User: The target is a peptidase from Rhodobacterales. Where does this minibinder sit on it?

Target: MKKNFFDIGVLALGLALGFGGLSTAHAKPKVTETIKTYAVSATSVAGLVQEMNEKGPKGFWAFTDWYVRWTGDCKLSVTVDITLPKHKNPAKMPAEVRTKFDAMLAALTEHERQHGRHGIAAAQEIEAAGCAGGDAILKKYNAIDVKFDKTTDHGRKKGVVLR

Starting binder: MERKIRFEDDDATIDIEFDEEEDDDGDVYLVIVTITITTDDPPTYFIFAFPAGDDDDDELEQFLKLLFKYFLEEEE

Structure prediction before any mutation:
Amino acid sequence: MKKNFFDIGVLALGLALGFGGLSTAHAKPKVTETIKTYAVSATSVAGLVQEMNEKGPKGFWAFTDWYVRWTGDCKLSVTVDITLPKHKNPAKMPAEVRTKFDAMLAALTEHERQHGRHGIAAAQEIEAAGCAGGDAILKKYNAIDVKFDKTTDHGRKKGVVLR
Amino acid sequence: MERKIRFEDDDATIDIEFDEEEDDDGDVYLVIVTITITTDDPPTYFIFAFPAGDDDDDELEQFLKLLFKYFLEEEE
């Protein structure tokens, strides 16, 4: 599965979809995830914490919005928007600070990606139900998001810390 | 499933598109990943194929984690 198979793989993808018919073309949700960043530049732990507290989306260090839509014929789409911090010049951070920041950022990224997965799972469940009870399913997954943040202390229990 | 991931930066956009191939039973056995890097220069394209297997040791997930890391740790 190396680069040399990719041209052939592209052609094979078209053939696989051709067998699915209408159910293949319309039954699968369309998912678009967008990752955006805000800039931080401090070179100390305290400075980075202050910047993220000040610049982070909605008062958090990162944030994920997901939205599920469906049409009257039950064609689903999902948007997932993730906002994360990015350092303007990582080389300016002392090695110890950079190591801590990168570890925190890896944990923060995984935390936000899990929020995105909840939105995708909601869409998949709604599609499987033929869009019956879609609002109740959305309510369930919004509650899963809230519980996820509560039980992980907004990811702090899983490494979203900087000290 | 039609799935896209977009990384947006001031200087570049990285688009990652996923196409699943199914066997005769409808089980996904292969994921084709097309990466488009758009800068001020003409866009650059990469195409990869990953086996669709159990969620342990998932090569695609490991690849995505690497892409997130490089995007977030790249100097401006």

Expert: The binder's first strand pairs with the target strand around Val31 to Ile35, and its helix lies against target Leu105, Thr109 and Arg113. Every structure here, and every gain, loss or tie, is a computational estimate, not a measurement.

User: Binder Ile5 touches target Glu33, Phe68 touches target Ile35, Thr109 and Arg113, and Glu76 touches target Lys86. Which way does binding move with I5L, F68I and E76Q?

Expert: Sharply downward, by prediction. No reliable pose emerges, and no single mutation can be blamed.

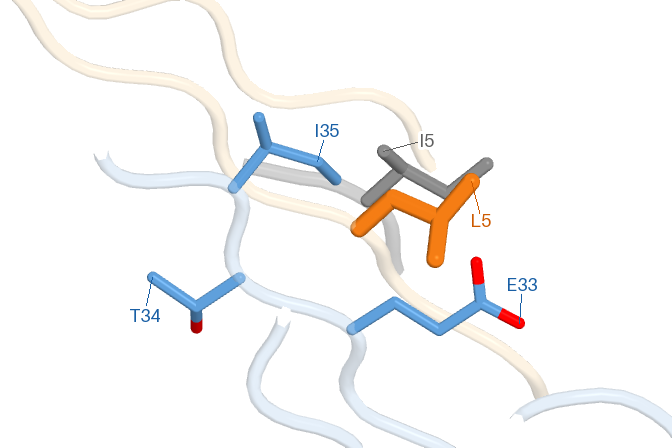
I5L near target Glu33 and Ile35, with the old side chain gray, the new orange and target residues blue. Each close-up shows one of several predicted models, with close polar atoms joined by dashes; the description keeps to bonds found in a majority of the models.

User: Binder Glu2 touches target Lys30 and hydrogen-bonds with Val31 through the backbone; Phe48 has no steady contact. True or false: E2L with F48W favors binding.

Expert: False; predicted binding is far weaker, with no dependable placement. Losing an acid beside a lysine may contribute.

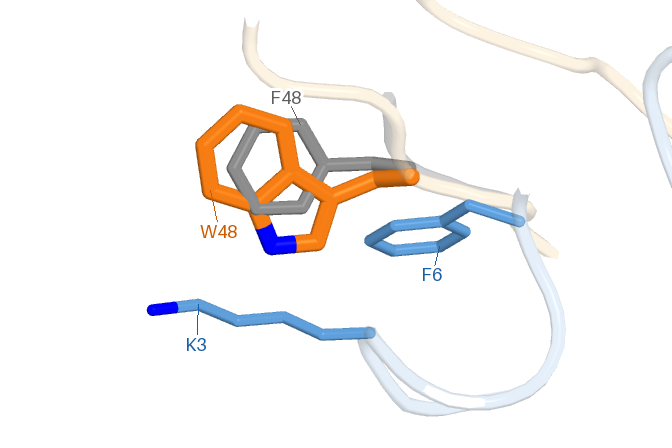
F48W overlaid near target Lys3 and Phe6.

User: Binder Glu20 lacks steady contact, while Glu73 sits against the like-charged target Asp102. Is E20A with E73K better or worse?

Expert: Much worse in the prediction, with an uncertain pose. Lysine might suit Asp102, but target Arg98 is nearby too.

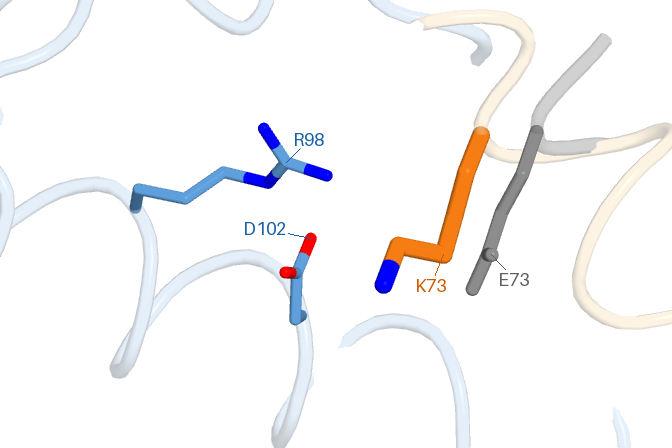
E73K near target Arg98 and Asp102.

User: Binder Phe7 rests on target Ile35, Phe46 has no steady partner, and Glu76 meets target Lys86. How does F7L, F46Y and E76Q compare?

Expert: It outperforms the start in predicted affinity and becomes the incumbent, the design later mutations build on. Leu7 and Gln76 keep those partners, while Tyr46 reaches target Phe6 and Ile8. That hydrophobic packing may outweigh what the shifted pose loses: binder Phe68 against target Thr109, and Phe71 against Ile35.

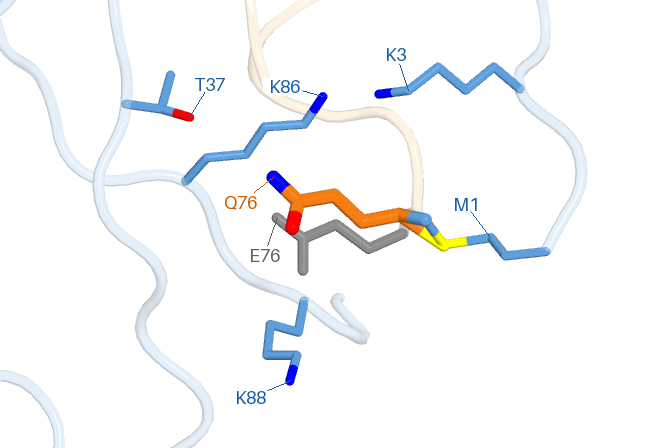
E76Q near target Lys86 and Lys88, with the old binder laid onto the new pose.

User: Binder Ile5, Ala49 and Gln76 touch target Glu33, Leu17 and Lys86, respectively. Which direction for I5E, A49Y and Q76E?

Expert: Modelled binding deteriorates badly, leaving no credible pose. Placing an acid against target Glu33 is one plausible cause.

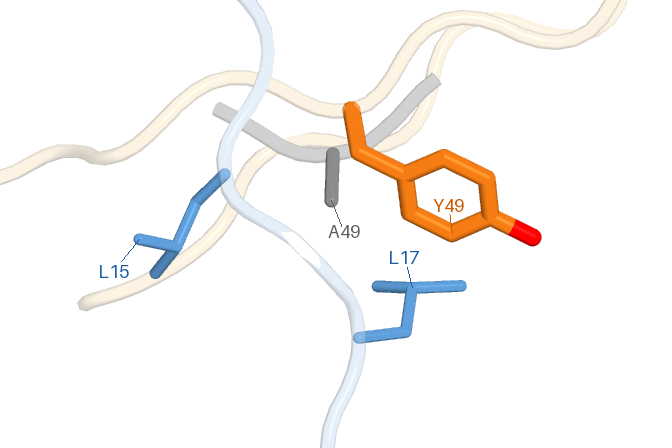
A49Y overlaid near target Leu15 and Leu17.

User: Binder Ile5 contacts target Glu33, and Leu64 grazes target Arg113. True or false: I5L with L64I helps.

Expert: False; it is predicted to hurt greatly, and the pose is unresolved. The contacts don't explain why such conservative swaps cost so much.

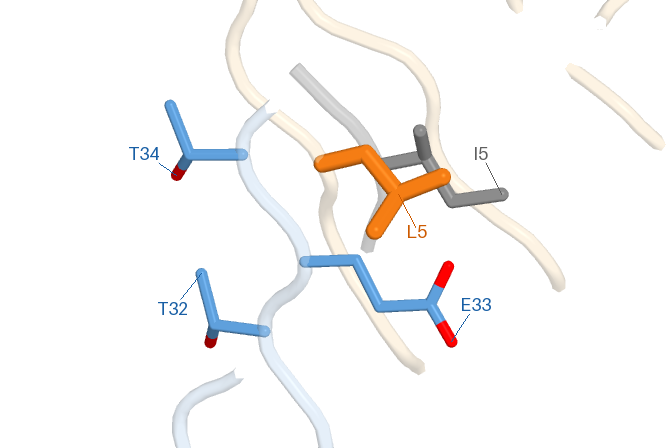
I5L overlaid near target Thr32, Glu33 and Thr34.

User: Binder Arg6 pairs with target Glu33 and Ile35 through the backbone and touches Thr34. Glu22 brushes target Ser23, His26 and Lys28; Gln76 meets Lys86. Is R6M, E22D and Q76S better or worse?

Expert: Far worse, as computed, without a trustworthy pose. Methionine can make the same backbone bonds, so their chemistry alone doesn't explain it.

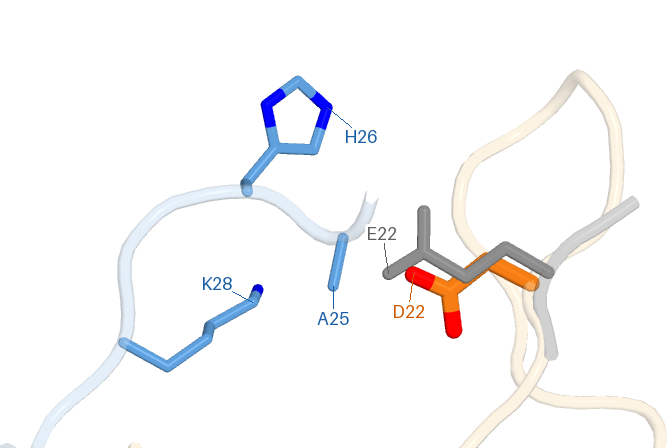
E22D overlaid near target His26 and Lys28.

User: Binder Phe68 lies on target Ile35 and Arg113, and Glu73 on target Asp102. How does F68I with E73L compare?

Expert: It beats the incumbent in predicted affinity and replaces it. The pose shifts, but both positions keep their partners. Leucine probably relieves repulsion with Asp102 without adding positive charge near target Arg98, though Ile68 may share the credit.

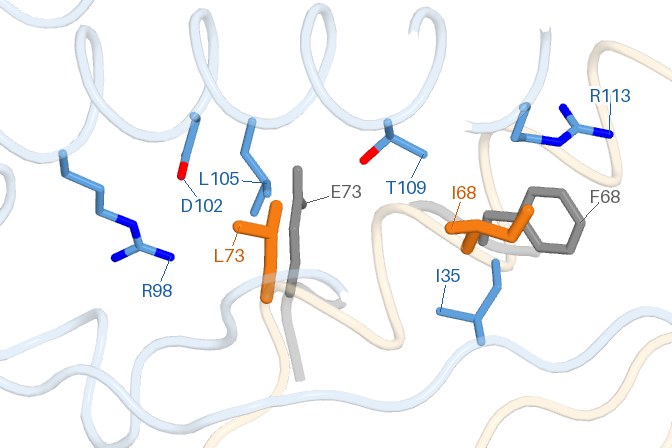
E73L and F68I among target Ile35, Asp102, Leu105 and Arg113.

User: Binder Ile5 touches target Glu33, Ala12 has no steady contact, and Glu75 touches target Pro90. Which direction for I5L, A12Q and E75D?

Expert: Upward: predicted binding improves, making this the incumbent. Leu5 adds target Ile35, Gln12 skims target Met1 and Lys86, and Asp75 skims Pro90 and Ala91. As the pose shifts, binder Glu8 leaves target Lys36 but gains a backbone bond with Thr37. Longer strand pairing may be the benefit. Earlier I5L variants fared badly, so context seems to matter.

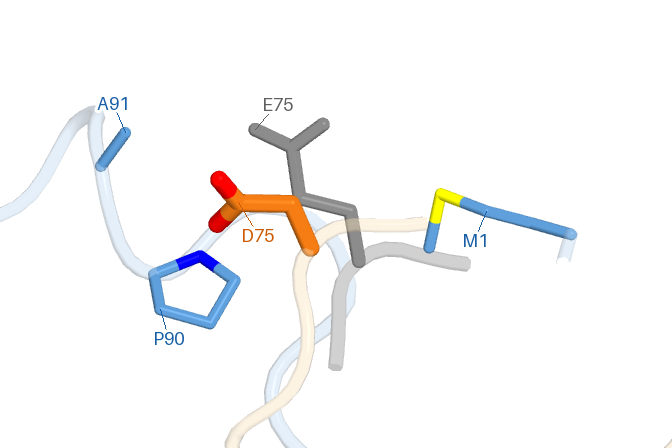
E75D near target Pro90 and Ala91, with the old binder laid onto the new pose.

User: Binder Gln62 and Phe63 lack steady contacts, and Leu64 grazes target Arg113. True or false: Q62D, F63I and L64I favor binding.

Expert: False; modelled binding drops steeply, with no settled pose. Aspartate and branched isoleucines suit helices less well, so the binder's helix may suffer.

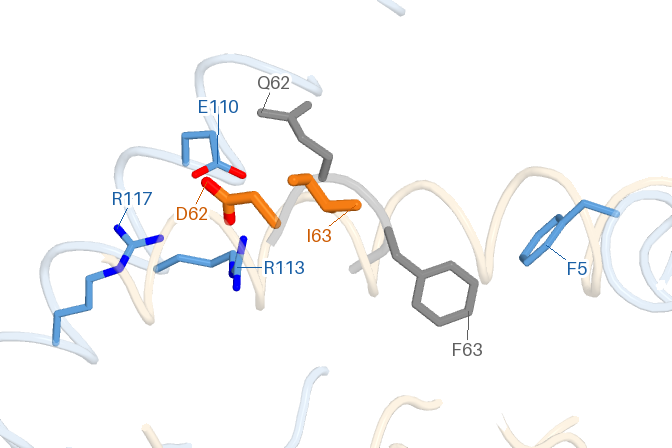
F63I and Q62D overlaid near target Phe5, Glu110, Arg113 and Arg117.

User: Binder Glu59 has no steady partner, and Lys65 brushes target Glu110 and Arg113. Is E59I with K65N better or worse?

Expert: Much worse by prediction, and the placement is unreliable. Little direct contact is at stake, so weaker helix formation is again a possibility.

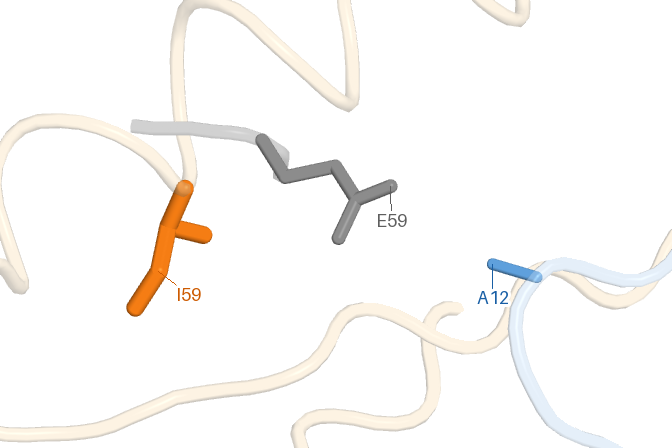
E59I overlaid near target Ala12.

User: Binder Phe48 now rests on target Leu11, Phe63 lacks steady contact, and Tyr70 grazes target Phe5. How does F48R, F63H and Y70H compare?

Expert: Its predicted affinity falls far short, with no convincing pose. More polar side chains may suit neither this greasy target segment nor the binder's core.

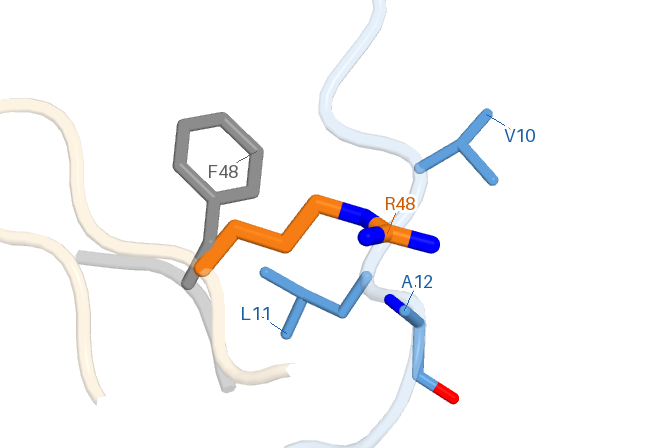
F48R overlaid near target Val10, Leu11 and Ala12.

User: Binder Arg6 still pairs with the target strand and touches Thr34; Ala49 skims target Ala12 through Leu15. Which direction for R6Q and A49S?

Expert: Steeply downward in the prediction, with the pose in doubt. Both variants replacing Arg6 fare badly, hinting that its side chain matters, though neither isolates it.

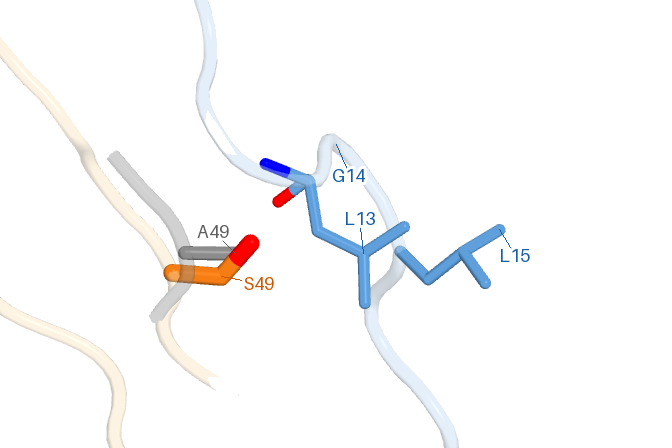
A49S overlaid near target Leu13, Gly14 and Leu15.

User: Binder Glu2 touches target Lys30 and bonds with Val31, while Arg3 sits near the like-charged target Arg113. True or false: E2R with R3Q helps.

Expert: False; computed binding is weaker. The pose shifts, both new residues merely graze target Val31, and binder Met1 loses its packing there. Arginine beside target Lys30 may loosen this end of the pairing.

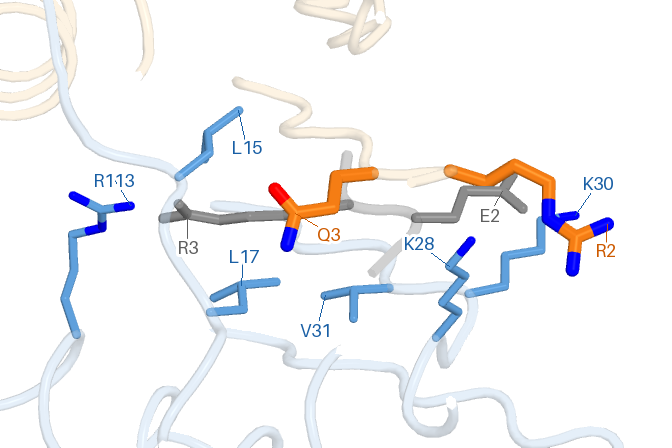
E2R and R3Q near target Lys30, Val31 and Arg113.

User: Binder Asp10 and Thr36 lack steady contacts, and Leu64 grazes target Arg113. Is D10E, T36I and L64I better or worse?

Expert: Neither; predicted binding is about the same, so the incumbent stays. Those positions remain peripheral. In a shifted pose, binder Glu8 regains target Lys36 and Glu20 forms a salt bridge with target Lys28, perhaps offsetting binder Leu67 leaving target Phe5. L64I is evidently tolerable here.

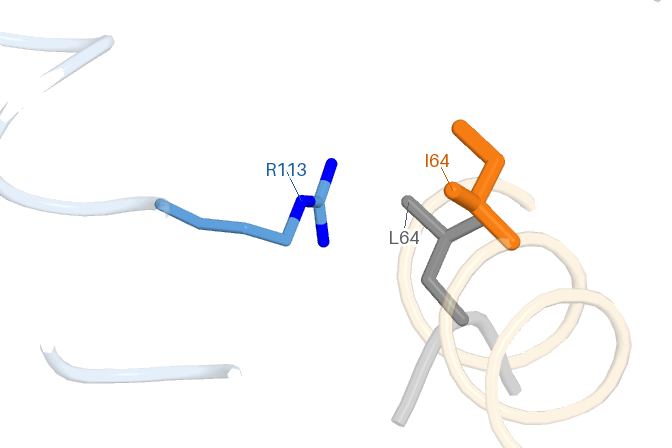
L64I beside target Arg113.

User: Binder Arg3 is near target Arg113, Ile32 has no steady contact, and Leu73 touches target Asp102 and Leu105. How does R3Y, I32T and L73G compare?

Expert: It closely matches the incumbent in predicted affinity and isn't kept. Tyr3 packs against target Val31 and Glu33 and hydrogen-bonds to Glu33 and Arg113; Thr32 stays uninvolved. Gly73's backbone bonds to target Arg98, and binder Glu74 takes over the Asp102 and Leu105 contacts. However, the shifted pose costs binder Glu61 its salt bridges with target Arg113 and Arg117, which may cancel the gains.

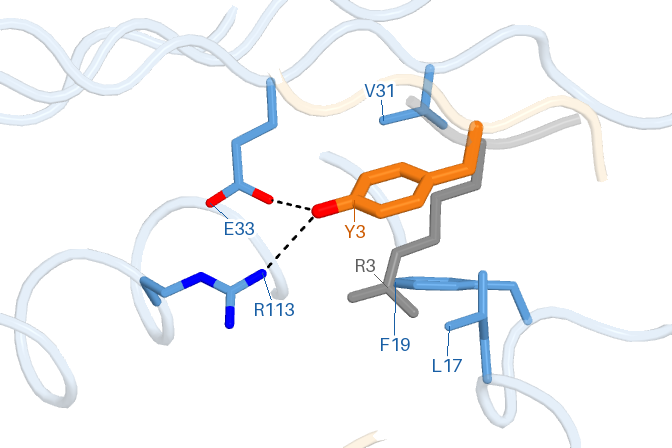
R3Y near target Val31, Glu33 and Arg113.

User: Binder Ile37 rests on target Phe6, and Leu72 on target Leu84 and Leu105. Which direction for I37L and L72F?

Expert: Modelled binding deteriorates severely, with no reliable pose. Phenylalanine may crowd the space between those leucines, or leucine may fit the binder's strand less well.

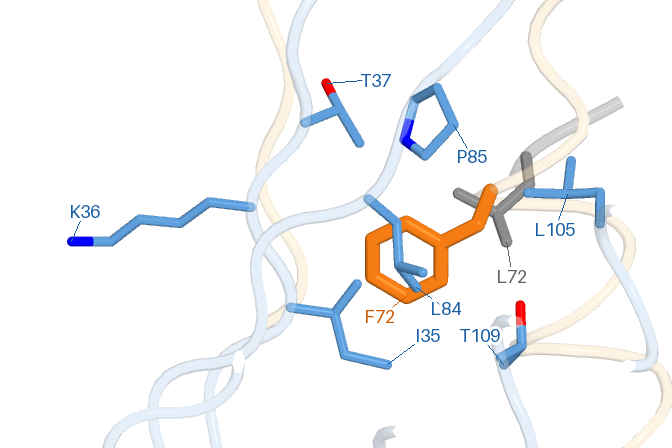
L72F overlaid near target Ile35, Leu84 and Leu105.

User: Which design is best overall?

Expert: The one carrying I5L, F7L, A12Q, F46Y, F68I, E73L, E75D and E76Q. It is predicted to bind far better than the start, with a confidently modelled interface.

Final binder: MERKLRLEDDDQTIDIEFDEEEDDDGDVYLVIVTITITTDDPPTYYIFAFPAGDDDDDELEQFLKLLIKYFLLEDQ

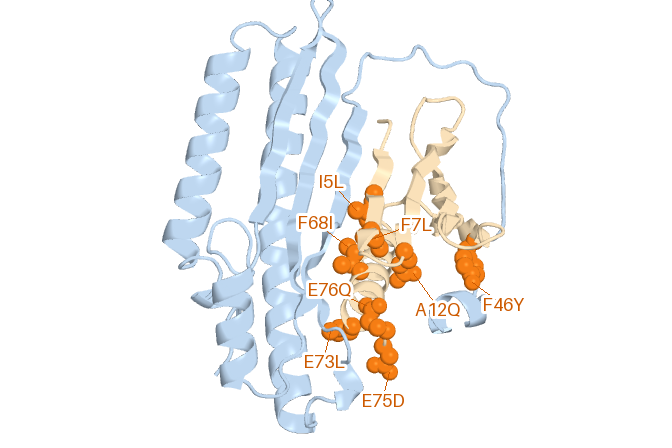
The final complex, with the target pale blue, the binder pale orange and side chains that differ from the start as orange spheres.

User: What does this target want from a binder?

Expert: The predictions favor a strand whose positions 2, 4, 6 and 8 pair by backbone with target Val31 through Thr37, keeping Glu2 and Arg6. They favor aliphatic residues at binder 5, 7 and 68 around target Ile35, and leucine at 72 against target Leu84 and Leu105. Binder 73 seems best uncharged.

Hydrophobic or aromatic residues at binder 29, 35, 37, 46, 48, 50 and 67 cover the target's greasy N-terminal stretch, especially Phe6. Binder acids complement target charges: Asp9 and Glu74 with Lys86, and Glu61 with Arg113 and Arg117.

The predictions argue against an acid at binder 5, arginine at 2 or 48, extra bulk at 48 or 72, and several poor helix formers together. Since every variant combines mutations, these preferences remain inferences.